The starting design is an 82-residue minibinder that lays a sheet of strands against loops and helices of its target, Clostridium type I restriction enzyme EcoKI subunit R. Every structure and outcome here is a computer prediction, not a laboratory measurement.

Target sequence: MFSDIISVISERDKYLASLIESIDKMLLVDSFTVILKSRAIGERVVKNIILIEGITGTDEMNQKDKINLLERQDFFRDDVYRSFHTLRVFGNRAIHDELEGVFETSLMVCRVLYRVLSWYVIVYVCCDFVPSSYIEPDIIGRIAESEKRVSDAVNLVLGKAYV

Starting binder: MIEIPLPEGVTLVSLRRNPKRKRLIVRMRDEAGNFYRVIIEDATEEEFREAVERAEASARRGSRGARLVRVDSDGEYYFRLA

Predicted structure:
């Protein structure tokens, strides 16, 4: 889902690359964690931009204020600006247990995250990067793997031996 | 007419217009990897189109397969190698 992004970012920011890598692994396992990590990725990207652009005086700003500052100074096109706020808002809702349709929300959040990361890579990392069309993950195959992991975990807790 | 001076060793990364603020935003990158922004105030939509046409024509003439690629959602143009 993000392999093209990860390969380009990993040389510049291994921590950011590791966060993105975990999203793909967690999608069908823990959609709630996907949403939380997507917020953390948005925060890391904004922090990186502030550092790269030499913007000072932001240490006491929350994420909302940082995103709005960058927008006012024309660092963001409108879809990117809205995308950073989407990651922030849904991450906040996840923390406060205010989400409906967590799995469907996580799919939307991943789509938004790919847009943000593609933009970030093109502008700050590798201008030759060509984003692929966002491709939905293999949900059927991933559901089957998730169901097996749940079954194995339940059997372990119950102490049952397979016959 | 809007002219975008590109010093030696500086490449154009992208062109974008903010219609609400009437700005043309030009992003550039030098050989050391430093980023620059030039903001052109009071840029009209026509001046933006002219800047895009000039950048595209310049890229075709002087670049080895470089192309100006529009991102349709926000009208931002990027330079990419073929």
């Amino acid at each position: 889902m993000f392999s093209d992004i990860i390969s380009v970012i990993s040389e510049r920011d291994k921590y950011l690359a590791s966060l993105i890598e975990s999203i793909d692994k967690m999608l069908l396992v823990d959609s709630f964690t996907v949403i939380l990590k997507s917020r953390a990725i948005g925060e890391r990207v904004v922090k990186n931009i502030i550092l790269i652009e030499g913007i000072t005086g932001t240490d006491e700003m929350n994420q909302k204020d940082k995103i709005n500052l960058l927008e006012r100074q024309d660092f963001f096109r409108d879809d990117v600006y809205r995308s950073f706020h989407t990651l922030r808002v849904f991450g906040n809702r996840a923390i406060h247990d205010e989400l409906e349709g967590v799995f469907e929300t996580s799919l939307m959040v991943c789509r938004v995250l790919y847009r943000v990361l593609s933009w970030y890579v093109i502008v700050y990392v590798c201008c030759d990067f060509v984003p692929s069309s966002y491709i939905e993950p293999d949900i059927i195959g991933r559901i089957a793997e998730s169901e097996k992991r749940v079954s194995d975990a339940v059997n372990l807790v119950l102490g049952k031996a397979y016959v | 007419m809007i002219e975008i001076p590109l010093p030696e060793g500086v490449t154009l990364v992208s062109l974008r217009r903010n219609p609400k603020r009437k700005r043309l935003i030009v992003r550039m990158r030098d050989e050391a990897g430093n980023f620059y922004r030039v903001i052109i105030e009071d840029a009209t939509e026509e001046e933006f189109r002219e800047a895009v046409e000039r950048a595209e024509a310049s890229a075709r003439r002087g670049s080895r397969g470089a192309r100006l690629v529009r991102v349709d959602s926000d009208g931002e143009y990027y330079f990419r190698l073929a």

Binder Arg16, Asn18, Arg21, Arg23 and Ile25 surround target Asp74. Binder Phe35 and Tyr78 rest on a hydrophobic patch made of target Ile52, Ile122, Val123 and Tyr124, and the binder's tail reaches target Asp128 and Val130. All mutations are in the binder, each set made on the running best, initially this design.

## Design 1

What do Arg21Lys, Arg37Gln and Glu76Lys do to recognition of the target? Predicted recognition suffers.

The variant has no reliable pose. Previously, binder Arg21 paired with target Glu71 and Asp74, binder Arg37 hydrogen-bonded to the backbone of target Gln73, and binder Glu76 paired with target Arg77. Reversing that last charge may cause repulsion, though no mutation is isolated.

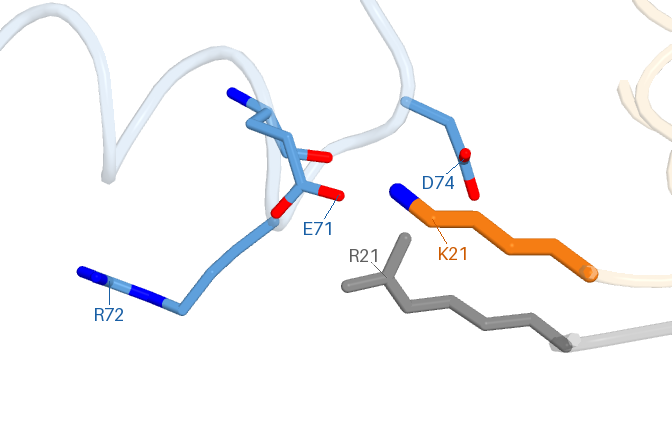
Arg21Lys laid onto the earlier pose near target Glu71, Arg72 and Asp74, with the old side chain gray, the new one orange and target residues blue. Throughout, dashed lines are the polar contacts of just the one model drawn; a bond that most other predictions lack is treated as absent in the text.

## Design 2

Does binding survive Arg16Tyr, Arg27Gln, Phe35Ile and Arg37Ala intact? No, it is predicted to weaken.

The model cannot place this binder with confidence. The replaced arginines hydrogen-bonded to the target backbone from Gln73 to Phe75, and binder Phe35 covered target Ile52 and Tyr124. Any of these losses could matter.

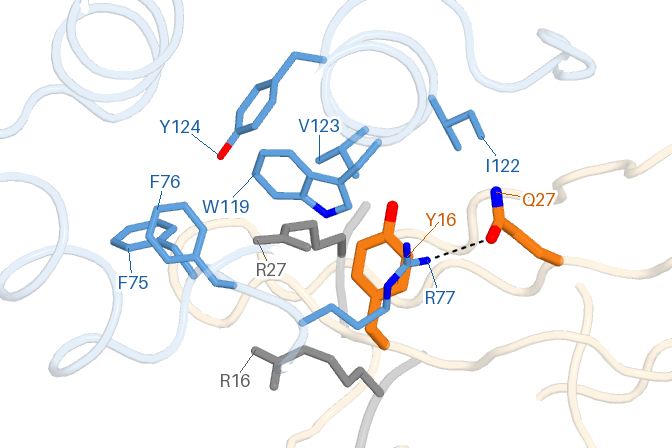
Arg16Tyr and Arg27Gln near target Phe75, Arg77 and Val123.

## Design 3

How does Arg27Lys compare with the running best in affinity? It is predicted to outperform it.

Binder Arg27 hydrogen-bonded to the backbone of target Phe75. Lysine instead forms a salt bridge with target Glu53, keeps touching Val123 and adds Tyr124. Its charged tip and nonpolar stem probably suit this acidic edge of the hydrophobic patch. The mutation carries forward.

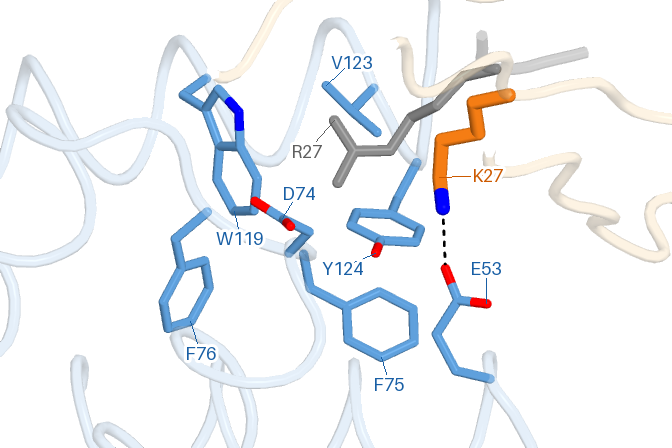
Arg27Lys near target Glu53, Phe75, Val123 and Tyr124.

## Design 4

Does the Asn18Ser, Arg37Met and Glu76Lys variant bind more tightly than the running best? No, far less tightly, by prediction.

No dependable pose emerges. Binder Asn18 hydrogen-bonded to target Asp74, which serine may be too short to reach, and methionine cannot donate the hydrogen bonds of binder Arg37. The charge facing target Arg77 is also reversed again.

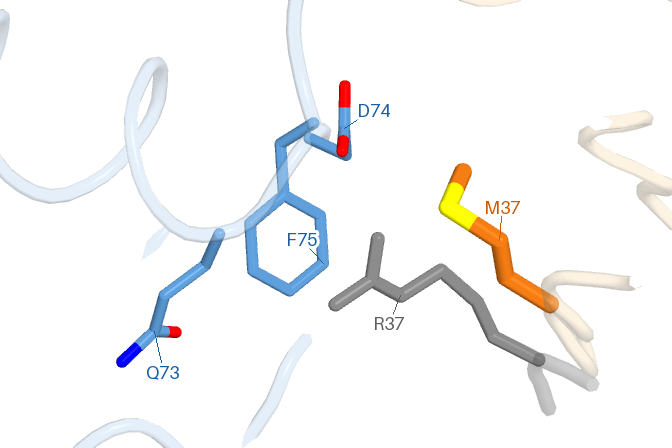
Arg37Met laid onto the earlier pose near target Gln73, Asp74 and Phe75.

## Design 5

Is the Arg37Lys, Ser73Glu and Tyr78Phe variant going to bind worse? No, it is expected to bind better.

Binder Lys37 keeps the hydrogen bond to the backbone of target Gln73. Binder Phe78 gives up tyrosine's bond to target Arg77 but stays on Ile122 and Val123, suggesting that the hydroxyl is dispensable. Binder Glu73 has no lasting contact, while binder Arg80 gains bonds to the backbone of target Cys127 and Phe129. All three mutations carry forward, with the credit undivided.

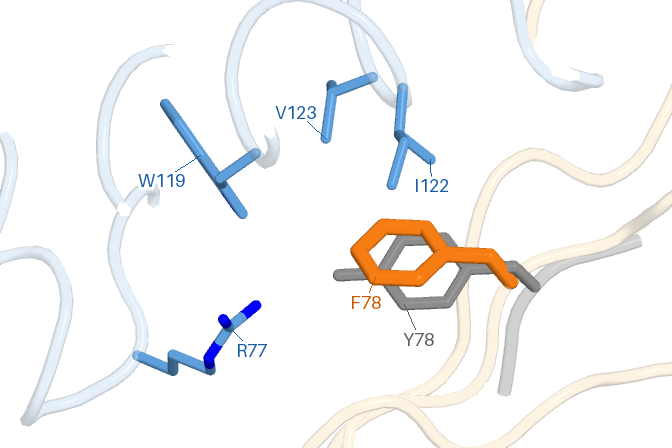
Tyr78Phe near target Arg77, Ile122 and Val123.

## Design 6

How do Phe35His, Ser63Pro and Asp74Tyr affect recognition? It suffers in the prediction.

Binder His35 keeps target Ile52 and Tyr124 but loses Val123, as does binder Lys27. Binder Tyr74 replaces a negative charge near target Asp79 with packing against Arg77 and Asp79. Binder Pro63 makes no steady contact, though proline could strain its loop. The cause remains unclear.

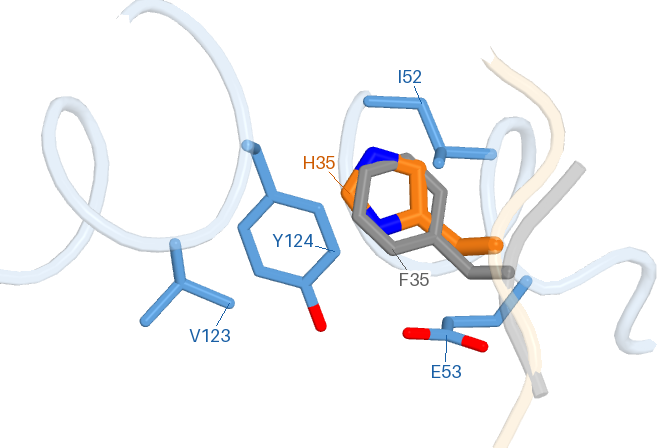
Phe35His near target Ile52, Val123 and Tyr124.

## Design 7

Does binding come through Thr11Ile, Arg21Lys, Leu68Glu and Asp74Tyr intact? Yes, and it is predicted to improve.

Binder Tyr74 again lies against target Arg77 and Asp79, plausibly relieving repulsion, though that did not suffice in design 6. Binder Lys21 loses arginine's salt bridges and hydrogen-bonds to the backbone of target Arg72. Binder positions 11 and 68 have no regular target contact. All four mutations carry forward as a group.

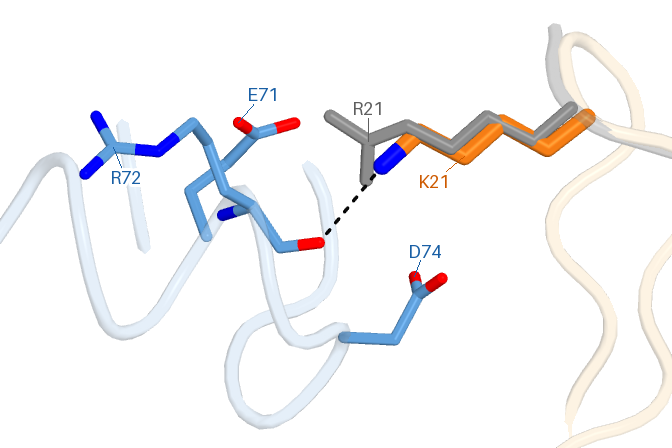
Arg21Lys near target Glu71, Arg72 and Asp74.

## Design 8

How does the affinity of the Arg16Phe, Arg23Lys and Ala32Arg variant compare with the running best? It is predicted to fall short.

Binder Phe16 still touches target Arg77 but cannot make arginine's salt bridge and hydrogen bond to Asp74. Binder Asn18 loses that aspartate too. Binder Lys23 keeps its salt bridge there and Lys21 gains one, apparently without compensating. Binder Arg32 finds no steady partner.

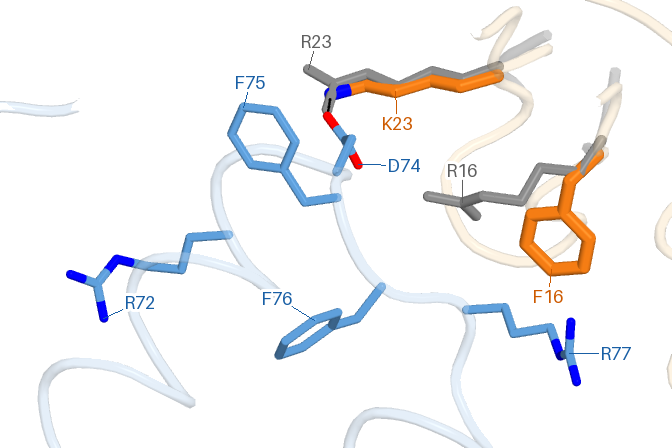
Arg16Phe and Arg23Lys near target Asp74 and Arg77.

## Design 9

Does Arg16Phe alone make binding tighter? No, the computed binding is much weaker.

The pose becomes uncertain. This isolates binder Arg16, whose grip on both the side chain and backbone of target Asp74 appears central. The accompanying mutations in design 8 may have softened its loss.

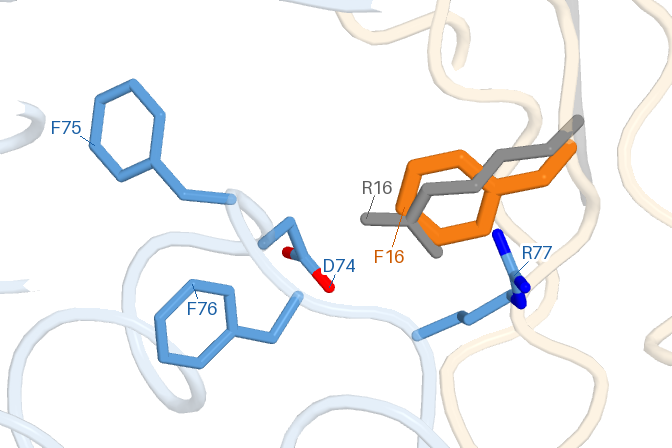
Arg16Phe near target Asp74, Phe75, Phe76 and Arg77.

## Design 10

Will the Phe35Asp, Glu73Asp and Glu76Arg variant bind worse? Yes, far worse, according to the model.

There is no trustworthy pose to inspect. Binder Asp35 would bring a charge to the hydrophobic patch. Binder Arg76 would face target Arg77, where glutamate made a salt bridge while also hydrogen-bonding to target Trp119. Either could be costly; binder Glu73 had no stable contact to lose.

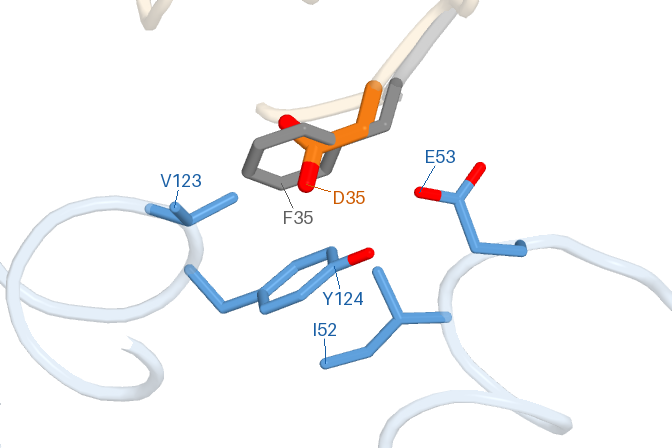
Phe35Asp laid onto the earlier pose near target Ile52, Val123 and Tyr124.

## Design 11

What happens to recognition with Phe35Leu, Glu73Lys, Glu76Arg and Leu81Ala? Predicted recognition suffers greatly.

Placement is again unreliable, although binder position 35 stays hydrophobic. Alanine trims the side chain that touched target Cys127. The positive charge at binder position 76 is a recurring suspect, but is never tested alone.

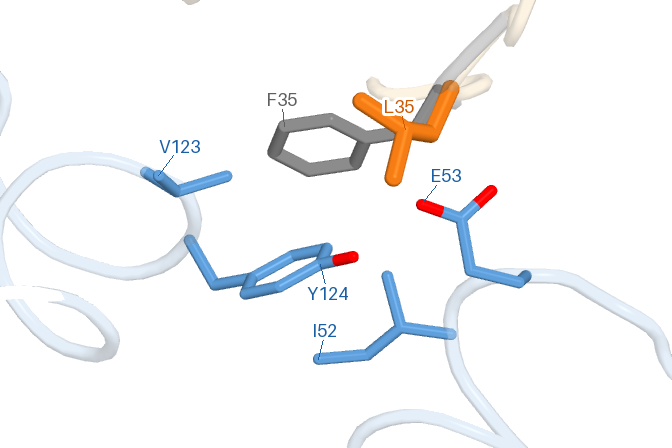
Phe35Leu laid onto the earlier pose near target Ile52, Val123 and Tyr124.

## Design 12

Does binding survive Phe79Tyr intact? No, modelled binding weakens.

Either ring at binder position 79 only grazes target Cys127, so the contacts do not explain the drop.

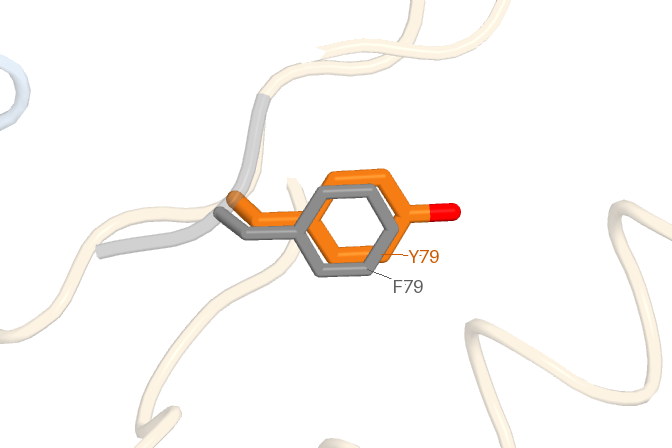
Phe79Tyr, with no target residue close enough to draw.

## Design 13

Where does the Lys21Tyr, Glu73Thr and Arg80Tyr variant stand against the running best? Its predicted affinity falls far short.

Binder Tyr21 loses the bond to the backbone of target Arg72. Binder Tyr80 rests on target Cys127 and Asp128 but forfeits arginine's salt bridge to Asp128, and binder Thr73 stays unengaged. Removing positive charges near acidic target loops may be responsible.

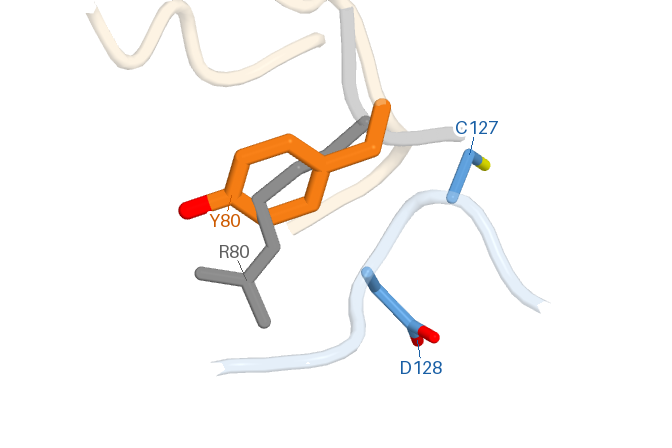
Arg80Tyr near target Cys127 and Asp128.

## Design 14

Does the Arg29His variant bind more tightly? No, it is expected to bind much less tightly.

Both residues merely brush target Cys127. Binder Lys37 stops touching target Asp74 while binder Lys21 gains a salt bridge to it, shifts that hardly explain so large a decline.

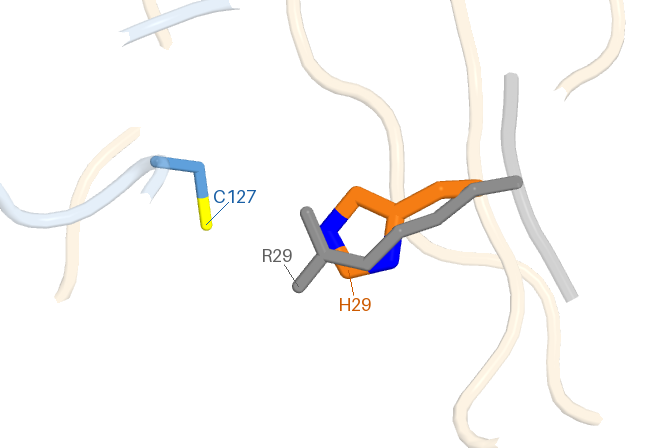
Arg29His near target Cys127.

## Design 15

Is Phe79Val going to bind worse? Yes, the prediction is worse.

Valine also scarcely meets target Cys127, and binder Arg67 and Leu81 even gain contacts with target Asp128. Since tyrosine also fared worse, Phe79 may support the binder's own structure.

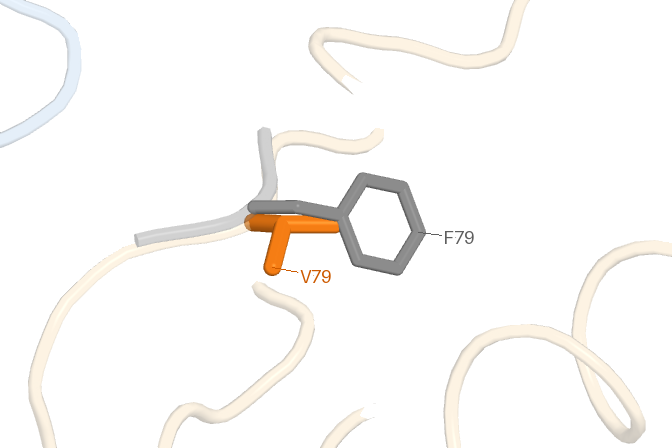
Phe79Val, with no target residue close enough to draw.

## Design 16

How do Val13Ile, Phe35His and Leu81Lys affect recognition? Predicted recognition improves.

Binder position 13 shifts from target Val123 to Cys127. Binder His35 keeps target Ile52 and Tyr124 and, unlike in design 6, hydrogen-bonds to the backbone of Val123, so its value may depend on context. Binder Lys81 moves from target Cys127 to Asp128, bonding through its own backbone, and binder Arg67 gains a salt bridge there. All three mutations carry forward, none isolated.

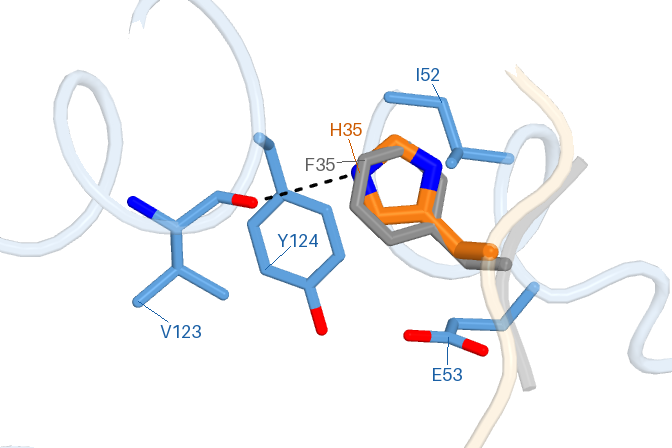
Phe35His near target Ile52, Glu53, Val123 and Tyr124.

## Design 17

Does binding survive Arg23Thr, Phe78Leu and Arg80Asn intact? No, it is predicted to weaken sharply.

The model settles on no convincing pose. Binder Arg23 paired with target Asp74, binder Phe78 covered target Ile122, and binder Arg80 lay against target Asp128 and Val130. Smaller side chains may loosen all these regions together.

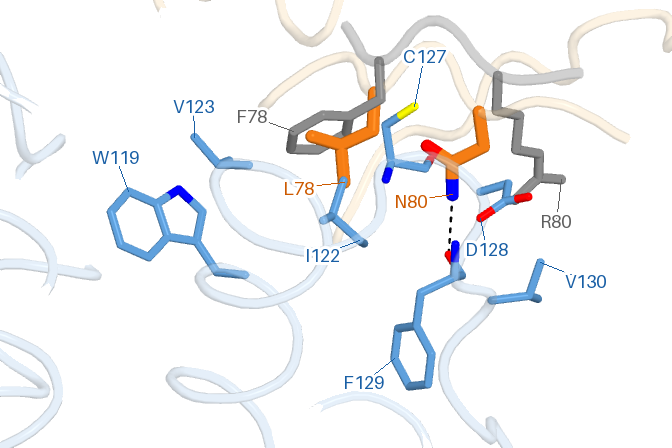
Phe78Leu and Arg80Asn near target Ile122, Asp128 and Val130.

## What the target wants

Design 16 is the best overall, combining the mutations of designs 3, 5, 7 and 16. It is predicted to bind far better than the start, with a confidently modelled interface.

Final binder: MIEIPLPEGVILISLRRNPKKKRLIVKMRDEAGNHYKVIIEDATEEEFREAVERAEASARRGSRGAREVRVDEYGEYFFRKA

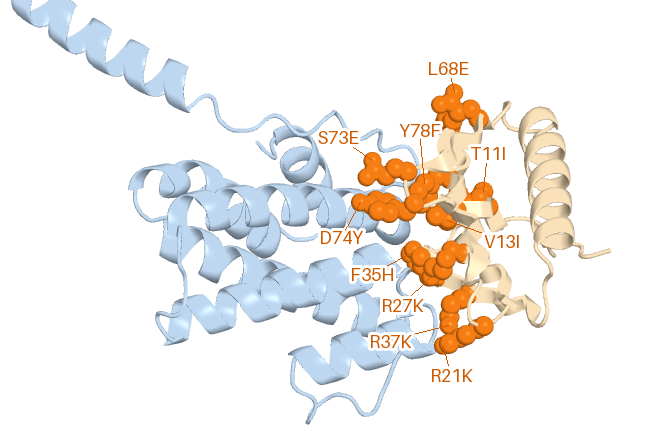
The final complex, with the target pale blue, the binder pale orange and side chains that differ from the start as orange spheres.

The predictions favor positive charges and hydrogen-bond donors around target Asp74: binder Arg16, the best supported, along with Asn18, Lys21 and Arg23. They also favor binder Lys27 opposite target Glu53, and a long basic side chain at binder position 37 reaching the backbone of target Gln73.

With less certainty, since these positions changed only in groups, they favor rings at binder positions 35 and 78 on the hydrophobic patch, and basic residues at 80 and 81 beside target Asp128. Target Arg77 and Arg115 are met by binder Glu76 and Glu73 respectively, with binder Tyr74 touching both.

The predictions argue against losing Arg16, putting a positive charge at position 76, or replacing Arg29 and Phe79 simply because they make so little contact with the target.